Engineer: How does a nanobody grip a surface that mixes exposed hydrophobic side chains with charges and the edge of a strand? That is the problem posed by this SDR family NAD(P)-dependent oxidoreductase from the Terrabacteria group.

The target sequence is MVENKVVVITGASSGIGQATALRLAQGGAKVVLSARRVERLKEIVHQITEAGGSASYMGADATSMKDVQALADFAVHTYGTIDVWVNNAGLMPLSFLNTHI

The starting nanobody is QVQLVESGGGSVQAGGSLRLSCAASGNISSIKIFGWFRQAPGKEREGVAALVTGDGETYYADSVKGRFTVSLDNAKNTVYLQMNSLKPEDTALYYCAAAEREYFHPDNWDYDFDYWGQGTQVTVSA

Modelled complex:
Amino acid sequence: MVENKVVVITGASSGIGQATALRLAQGGAKVVLSARRVERLKEIVHQITEAGGSASYMGADATSMKDVQALADFAVHTYGTIDVWVNNAGLMPLSFLNTHI
Amino acid sequence: QVQLVESGGGSVQAGGSLRLSCAASGNISSIKIFGWFRQAPGKEREGVAALVTGDGETYYADSVKGRFTVSLDNAKNTVYLQMNSLKPEDTALYYCAAAEREYFHPDNWDYDFDYWGQGTQVTVSA
């Protein structure tokens, strides 16, 4: 059950990332989408919110510790928690993994 | 590094207008969002308006929507806040801010900015 779970998705502008975001939001999850370029993220967030779901986005480089920390802080600020982190971008700083999830 | 310098504050009677300016300098090509914030005495700082540099989309607090307009002059690297129909409740110290990351949430467009100006006072008398 993903209803009311807060899910961060890196690489969310890819086809797999987009499909994951849409399925989770349809199940009632609050999704935080991230990718380096935001143009596709805006479209995905619009699609989710038009369907009555909850979504937000942040432009971020998943290989940057500073950006990953900013993304995590944004998710917590926006939705109060992070329940799941989906590393769809393929890379994440090792120190972030050791200190957050 | 980005520096932001506000100007244009002052005193005006209710119903009046002011235009605030924010001159940006430094590595401004990295900026994705410009914002205006305000803080009245004894209150928390709140977002007033924001402008996304890439597509020009703008966002406003409900309390100022229809009265305030944010704009950007790329040639001068200057962000403006046109404030019309001013009310005593608009009295505050106004800050220009800038963010290097583009983000969006419908209820939280005014999150975490990286650079801040020193502020310019706006006083609206009844």
């Amino acid at each position: 059950m993903v209803e009311n779970k807060v899910v961060v998705i890196t690489g969310a502008s890819s086809g797999i990332g987009q499909a994951t975001a849409l399925r989770l939001a349809q199940g009632g999850a609050k999704v935080v989408l991230s990718a380096r370029r935001v143009e596709r993220l805006k479209e995905i967030v619009h699609q989710i919110t038009e369907a009555g779901g909850s979504a937000s986005y942040m432009g971020a480089d998943a290989t940057s510790m500073k950006d990953v920390q900013a993304l995590a802080d944004f998710a917590v600020h926006t939705y109060g928690t992070i329940d799941v982190w989906v590393n769809n971008a393929g890379l994440m700083p090792l120190s972030f993994l050791n200190t957050h999830i | 590094q980005v520096q932001l310098v506000e100007s244009g504050g002052g005193s005006v009677q209710a119903g009046g207008s002011l235009r605030l300016s924010c001159a940006a300098s430094g590595n401004i090509s990295s900026i994705k969002i410009f914002g205006w914030f305000r803080q009245a005495p004894g209150k928390e700082r709140e977002g007033v308006a924001a402008l996304v540099t890439g597509d020009g989309e703008t966002y406003y607090a409900d309390s100022v929507k229809g009265r305030f307009t944010v704009s950007l002059d790329n040639a001068k690297n200057t962000v403006y806040l046109q404030m019309n129909s001013l009310k005593p409740e608009d009295t505050a110290l106004y800050y220009c801010a800038a963010a290097e990351r583009e983000y969006f949430h419908p209820d939280n467009w005014d999150y975490d900015f990286d650079y801040w100006g020193q502020g310019t006072q706006v006083t609206v008398s009844a």

Analyst: All structures and binding effects here are computed from modelled interfaces, not measured. Numbering runs sequentially along each chain, without an antibody scheme. Binder CDR3 lies across the target's helices and strand, while CDR2 approaches target Lys42. Each variant is built on and compared with the incumbent, the best design so far.

Engineer: What does p.Glu102Asp/p.Asp112Gly do in CDR3?

Analyst: Predicted affinity falls sharply, and no reliable pose emerges. Binder Glu102 ordinarily touches target Val38, forms a salt bridge with Lys42, and hydrogen-bonds to Tyr57 and the Gly59 backbone. Binder Asp112 has no stable contact. Aspartate, one carbon shorter, may lack the reach.

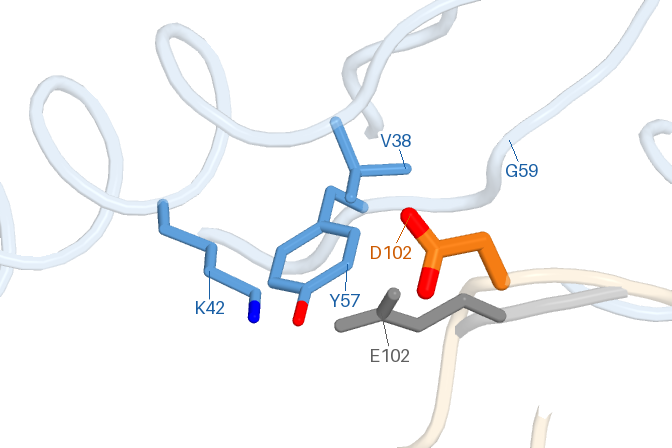
Here p.Glu102Asp is overlaid on the earlier pose near target Val38, Lys42, Tyr57 and Gly59, with the old side chain gray, the new orange and target residues blue. In every panel, a dashed line is a polar contact in that particular model; some don't hold up in repeat predictions, and the text doesn't count them.

Engineer: And p.Glu102Asp/p.His105Met?

Analyst: Again there is a large fall in predicted affinity, with placement uncertain. This also replaces a CDR3 histidine resting against target Ser56, Thr78 and Tyr79, but suspicion goes to the shared aspartate.

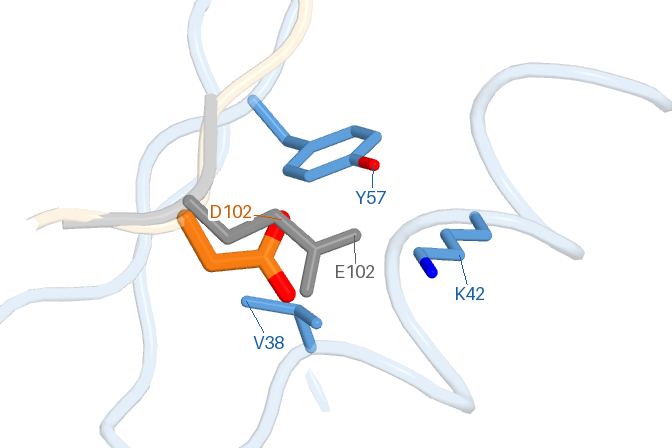
Binder p.Glu102Asp appears with target Val38, Lys42 and Tyr57.

Engineer: What about p.Glu102Asp/p.Asn108Thr?

Analyst: Predicted affinity falls steeply, without a dependable pose. Binder Asn108, in CDR3, hydrogen-bonds to target His77 in the incumbent. The recurring Asp102 suggests that charge alone is insufficient at that position.

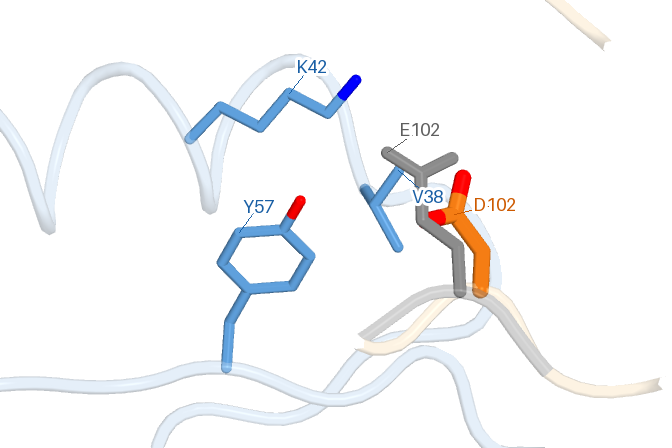
Target Val38, Lys42 and Tyr57 surround p.Glu102Asp.

Engineer: How does p.Glu102Trp/p.His105Val fare?

Analyst: It brings a major fall in predicted affinity and no trustworthy pose. Tryptophan cannot form the salt bridge to target Lys42, and valine offers less surface than the binder's histidine. Either could contribute.

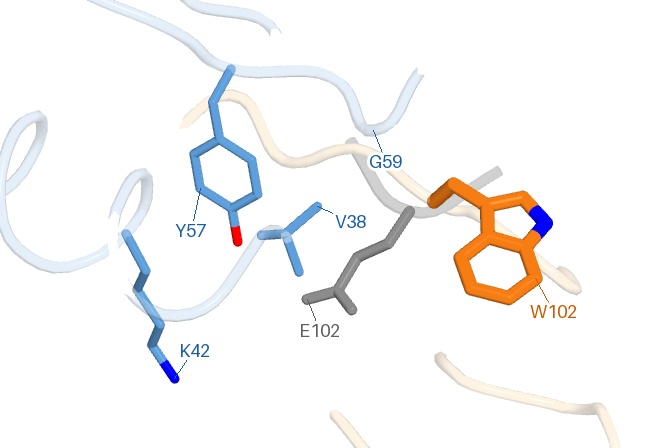
Binder p.Glu102Trp is drawn with target Val38, Lys42, Tyr57 and Gly59.

Engineer: Take p.Arg101Lys/p.Phe104Trp, both in CDR3.

Analyst: Predicted affinity falls, and the pose is unresolved. In the incumbent, binder Arg101 lies against target Met58 and Ala70 and pairs with Asp67, despite nearby Lys66. Binder Phe104 contacts target Val45 and Tyr57, also bonding backbone to backbone with Tyr57. Lysine lacks arginine's flat, branched tip, which may matter.

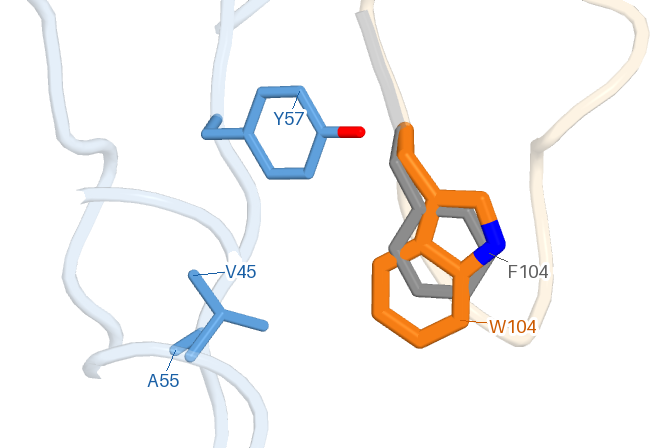
Target Val45, Ala55 and Tyr57 flank p.Phe104Trp.

Engineer: What happens with p.Asp55Ile/p.Asn108Ser?

Analyst: A fall in predicted affinity, with no settled placement. Isoleucine removes the CDR2 charge that pairs with target Lys42, while serine may be too short to bond to target His77. Their effects cannot be separated.

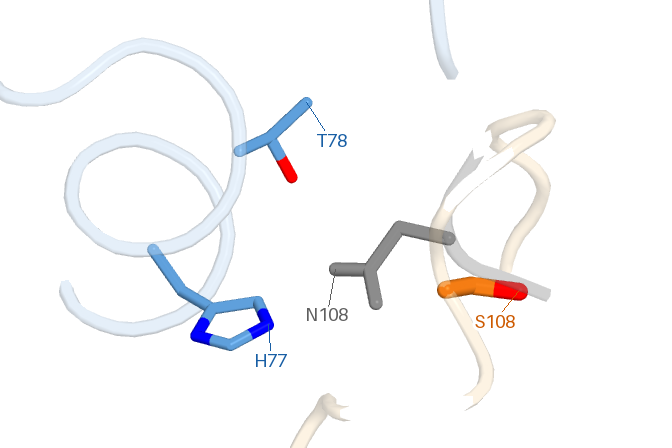
Binder p.Asn108Ser is shown beside target His77 and Thr78.

Engineer: And p.Phe104Val/p.Tyr111Phe?

Analyst: Predicted affinity holds about level, so the incumbent stays. Binder Val104 still touches target Tyr57 but loses Val45 and the backbone bond. In CDR3, Phe111 keeps tyrosine's contacts with target Phe74 and His77 and adds Asp73. Losses and gains may offset each other.

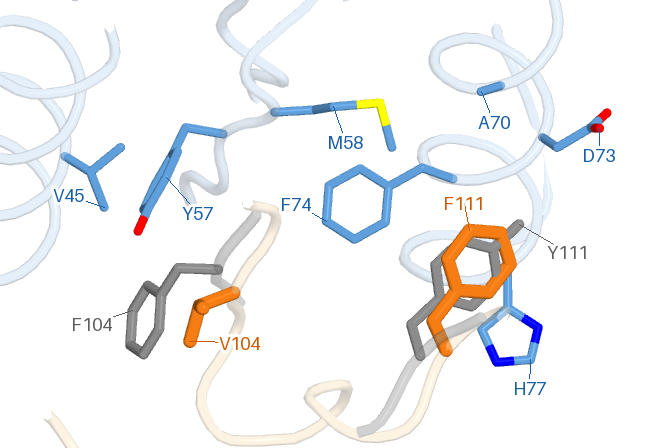
Binder p.Phe104Val/p.Tyr111Phe appears with target Val45, Tyr57, Asp73, Phe74 and His77.

Engineer: Consider p.Asp55Thr/p.Tyr111Met.

Analyst: Predicted affinity falls a long way, and the model cannot place the binder reliably. The variant gives up both an acid facing target Lys42 and a ring against target Phe74 and His77. Flexible methionine may cover those flat side chains poorly.

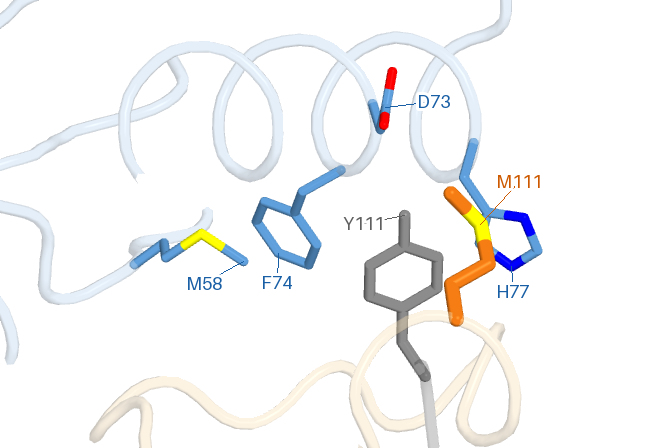
Binder p.Tyr111Met is overlaid on the earlier pose near target Met58, Asp73, Phe74 and His77.

Engineer: What of p.Asp55Arg/p.Glu100Gln?

Analyst: The fall in predicted affinity is large, with no credible pose. Arginine puts a positive charge where the binder paired with target Lys42, so repulsion is plausible. Binder Glu100, in CDR3, has no persistent contact to lose.

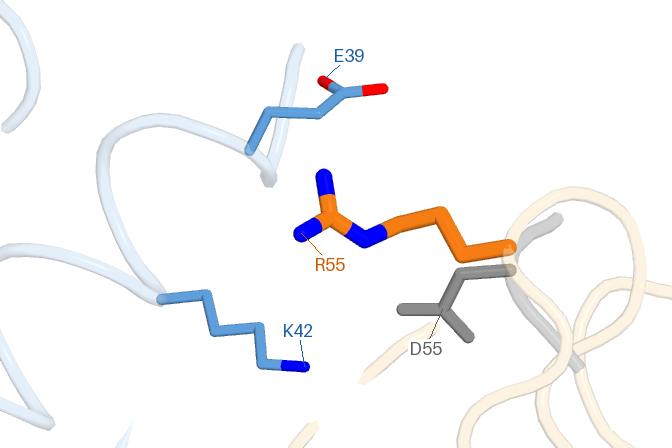
Target Glu39 and Lys42 accompany p.Asp55Arg.

Engineer: And p.Asp55Glu/p.Glu100Ile?

Analyst: Predicted affinity is essentially unchanged. Binder Glu55 keeps the salt bridge to target Lys42, binder Glu57 joins it, and Ile100 makes no lasting contact. Either acid seems to serve at binder position 55. The starting design remains the incumbent.

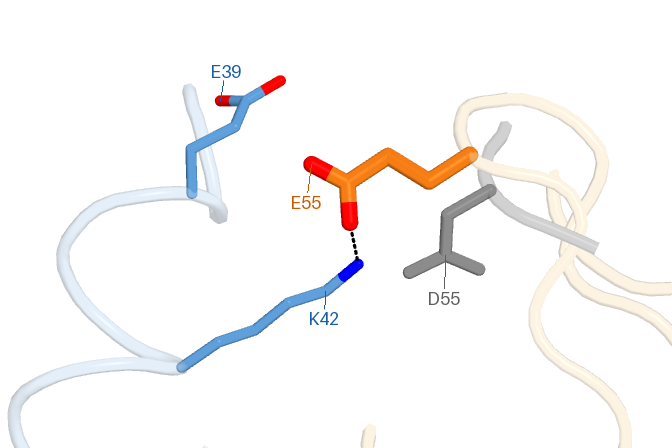
Binder p.Asp55Glu is drawn near target Glu39 and Lys42.

Engineer: How about p.Phe34Met/p.Phe104Trp?

Analyst: Predicted affinity rises, and both substitutions carry forward. Binder Trp104 retains phenylalanine's contacts with target Val45 and Tyr57, including the backbone bond. Neither CDR1 residue at position 34 steadily touches the target, so contacts leave the gain unexplained. Tryptophan's acceptance here points to Lys101 as the earlier liability.

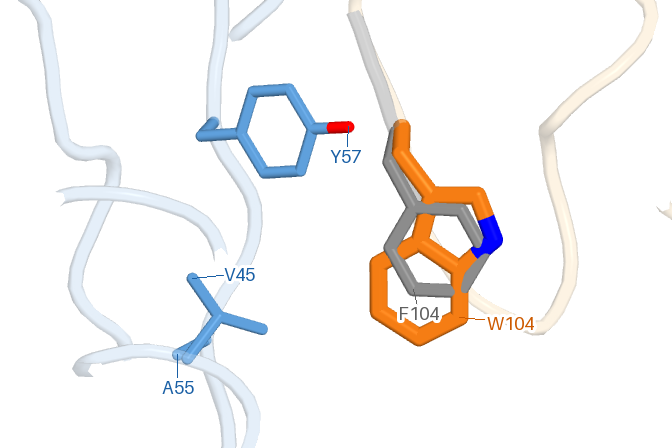
Binder p.Phe104Trp sits among target Val45, Ala55 and Tyr57.

Engineer: From there, p.Arg101Met/p.Asn108Gln?

Analyst: Predicted affinity falls, leaving the pose in doubt. Methionine cannot pair with target Asp67, and the longer glutamine may misalign the hydrogen bonds that binder Asn108 now makes to target His77 and Thr78.

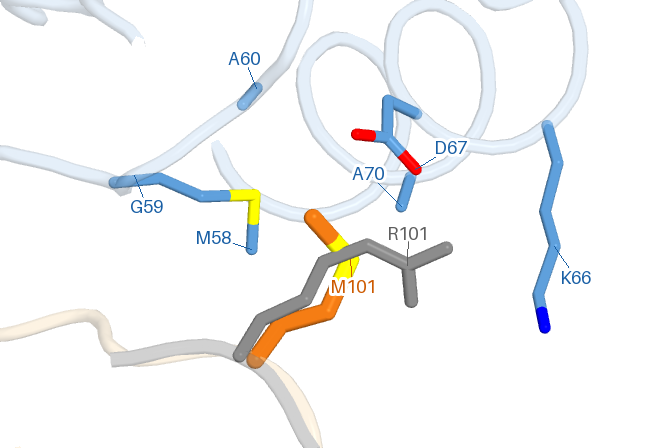
Target Met58, Lys66, Asp67 and Ala70 frame p.Arg101Met.

Engineer: What does p.Tyr103Phe/p.Pro106Lys do in CDR3?

Analyst: It gives a rise in predicted affinity and becomes the incumbent. Binder Phe103 contacts target Met58 and Phe74, as tyrosine does, while Lys106 gives up proline's faint brush with target Ala55. Shedding a hydroxyl may suit that hydrophobic patch, though replacing proline could also help the loop.

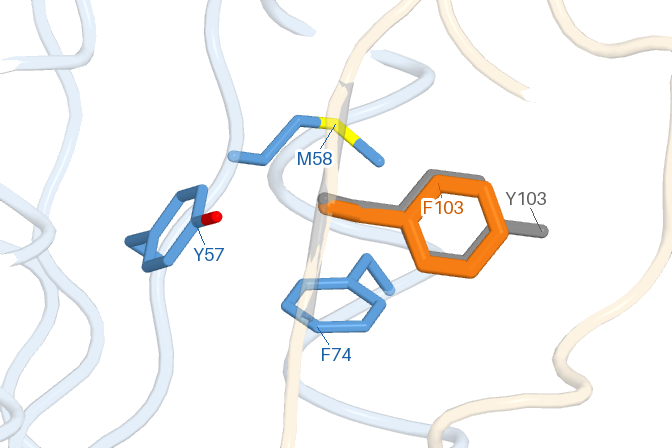
Binder p.Tyr103Phe is shown with target Tyr57, Met58 and Phe74.

Engineer: And p.Glu102Asp/p.Phe103Tyr?

Analyst: Predicted affinity falls heavily. Binder Asp102 keeps target Val38 and the Gly59 backbone bond but loses Lys42 and Tyr57, whereas Tyr103 retains the same partners as phenylalanine. That supports the inference that aspartate is too short.

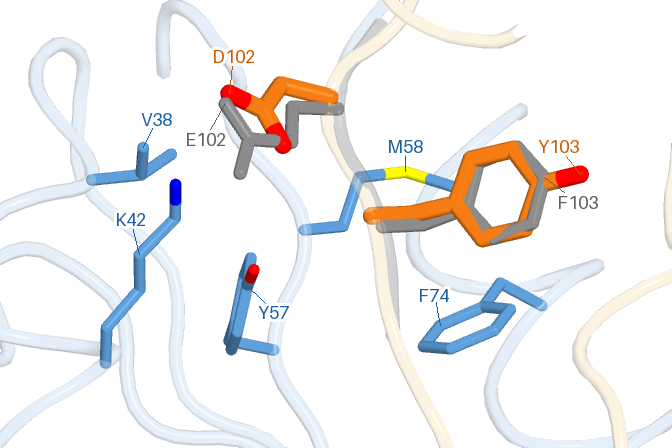
Binder p.Glu102Asp/p.Phe103Tyr appears with target Val38, Lys42, Tyr57, Met58 and Phe74.

Engineer: What about p.Asp55Val/p.Arg101Ala?

Analyst: Predicted affinity falls markedly, and the binder shifts position. Its salt bridges from these residues to target Lys42 and Asp67 disappear, Ala101 only grazes target Met58, and binder Glu102 loses target Tyr57. Removing both charged anchors probably loosens the fit.

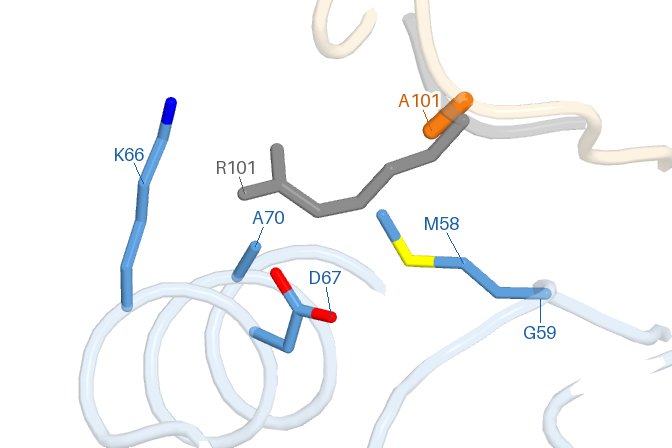
Binder p.Arg101Ala is drawn with target Met58, Lys66, Asp67 and Ala70.

Engineer: Take p.Trp104Phe/p.His105Met.

Analyst: Predicted affinity rises, making this the incumbent. Binder Phe104 keeps target Val45 and Tyr57 and adds Ser56, while binder Asn108 gains target Phe74. Yet Met105 holds none of histidine's contacts, and binder Glu102 loses target Tyr57, so those appear dispensable. The loop may settle better, but neither substitution earns sole credit.

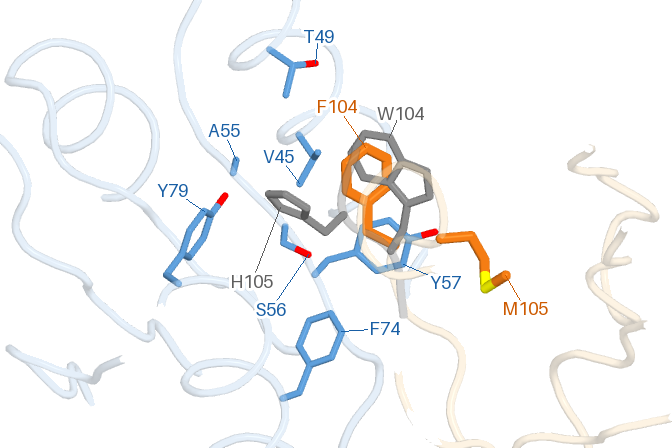
Binder p.Trp104Phe/p.His105Met is shown with target Val45, Ser56, Tyr57, Phe74 and Tyr79.

Engineer: And p.Phe103Tyr/p.Asn108Ser?

Analyst: Here predicted affinity falls. Binder Tyr103 still meets target Met58 and Phe74, but Ser108 merely skims target His77 and Thr78, losing asparagine's Phe74 contact and Thr78 hydrogen bond. Binder Glu57 also loses its bridge to target Lys42. Serine's short reach is a plausible cause, though the added tyrosine hydroxyl may contribute.

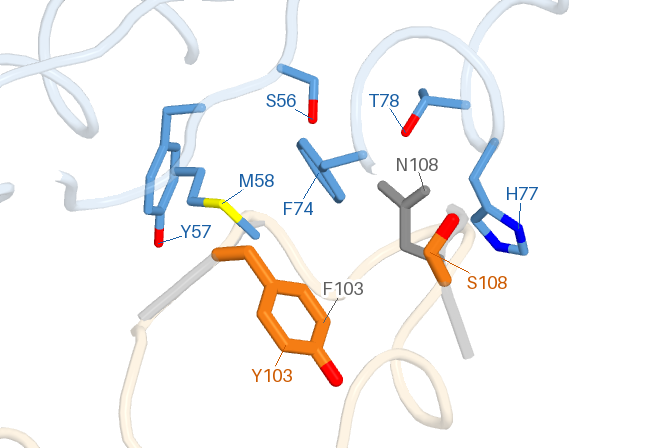
Target Met58, Phe74, His77 and Thr78 surround p.Phe103Tyr/p.Asn108Ser.

Engineer: Which design comes out best overall?

Analyst: The one carrying p.Phe34Met/p.Tyr103Phe/p.His105Met/p.Pro106Lys, with Phe104 restored. Its predicted affinity is far above the starting design's, although confidence in the interface is only moderate.

Its sequence is QVQLVESGGGSVQAGGSLRLSCAASGNISSIKIMGWFRQAPGKEREGVAALVTGDGETYYADSVKGRFTVSLDNAKNTVYLQMNSLKPEDTALYYCAAAEREFFMKDNWDYDFDYWGQGTQVTVSA

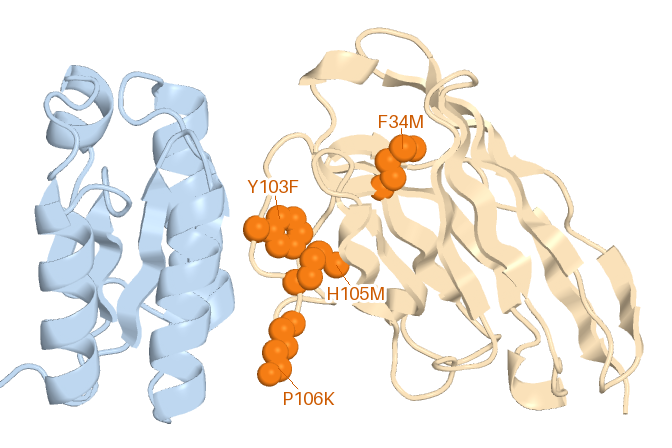
The final complex shows the target in pale blue, the binder in pale orange and side chains differing from the start as orange spheres.

Engineer: So what does this target want from a binder?

Analyst: The predictions favor a hydrophobic center bordered by matched charges. Target Lys42 suits an acid at binder position 55 and glutamate's full length at 102, with binder Glu57 alongside. Target Asp67 suits binder Arg101, while binder Glu100 pairs with target Lys66 in the final model.

Between those charges, the models favor binder Phe103 against target Met58 and Phe74, and an aromatic residue at 104 over target Val45 and Tyr57. Backbone bonds from binder 102 and 104 hold the target strand. Binder Asn108 reaches target Thr78, and a ring at 111 covers target Phe74 and His77.

The predictions argue against shortening Glu102, neutralizing or reversing Asp55, and replacing Arg101 or Asn108 in the binder. Since substitutions always come in pairs, each of these preferences remains an inference.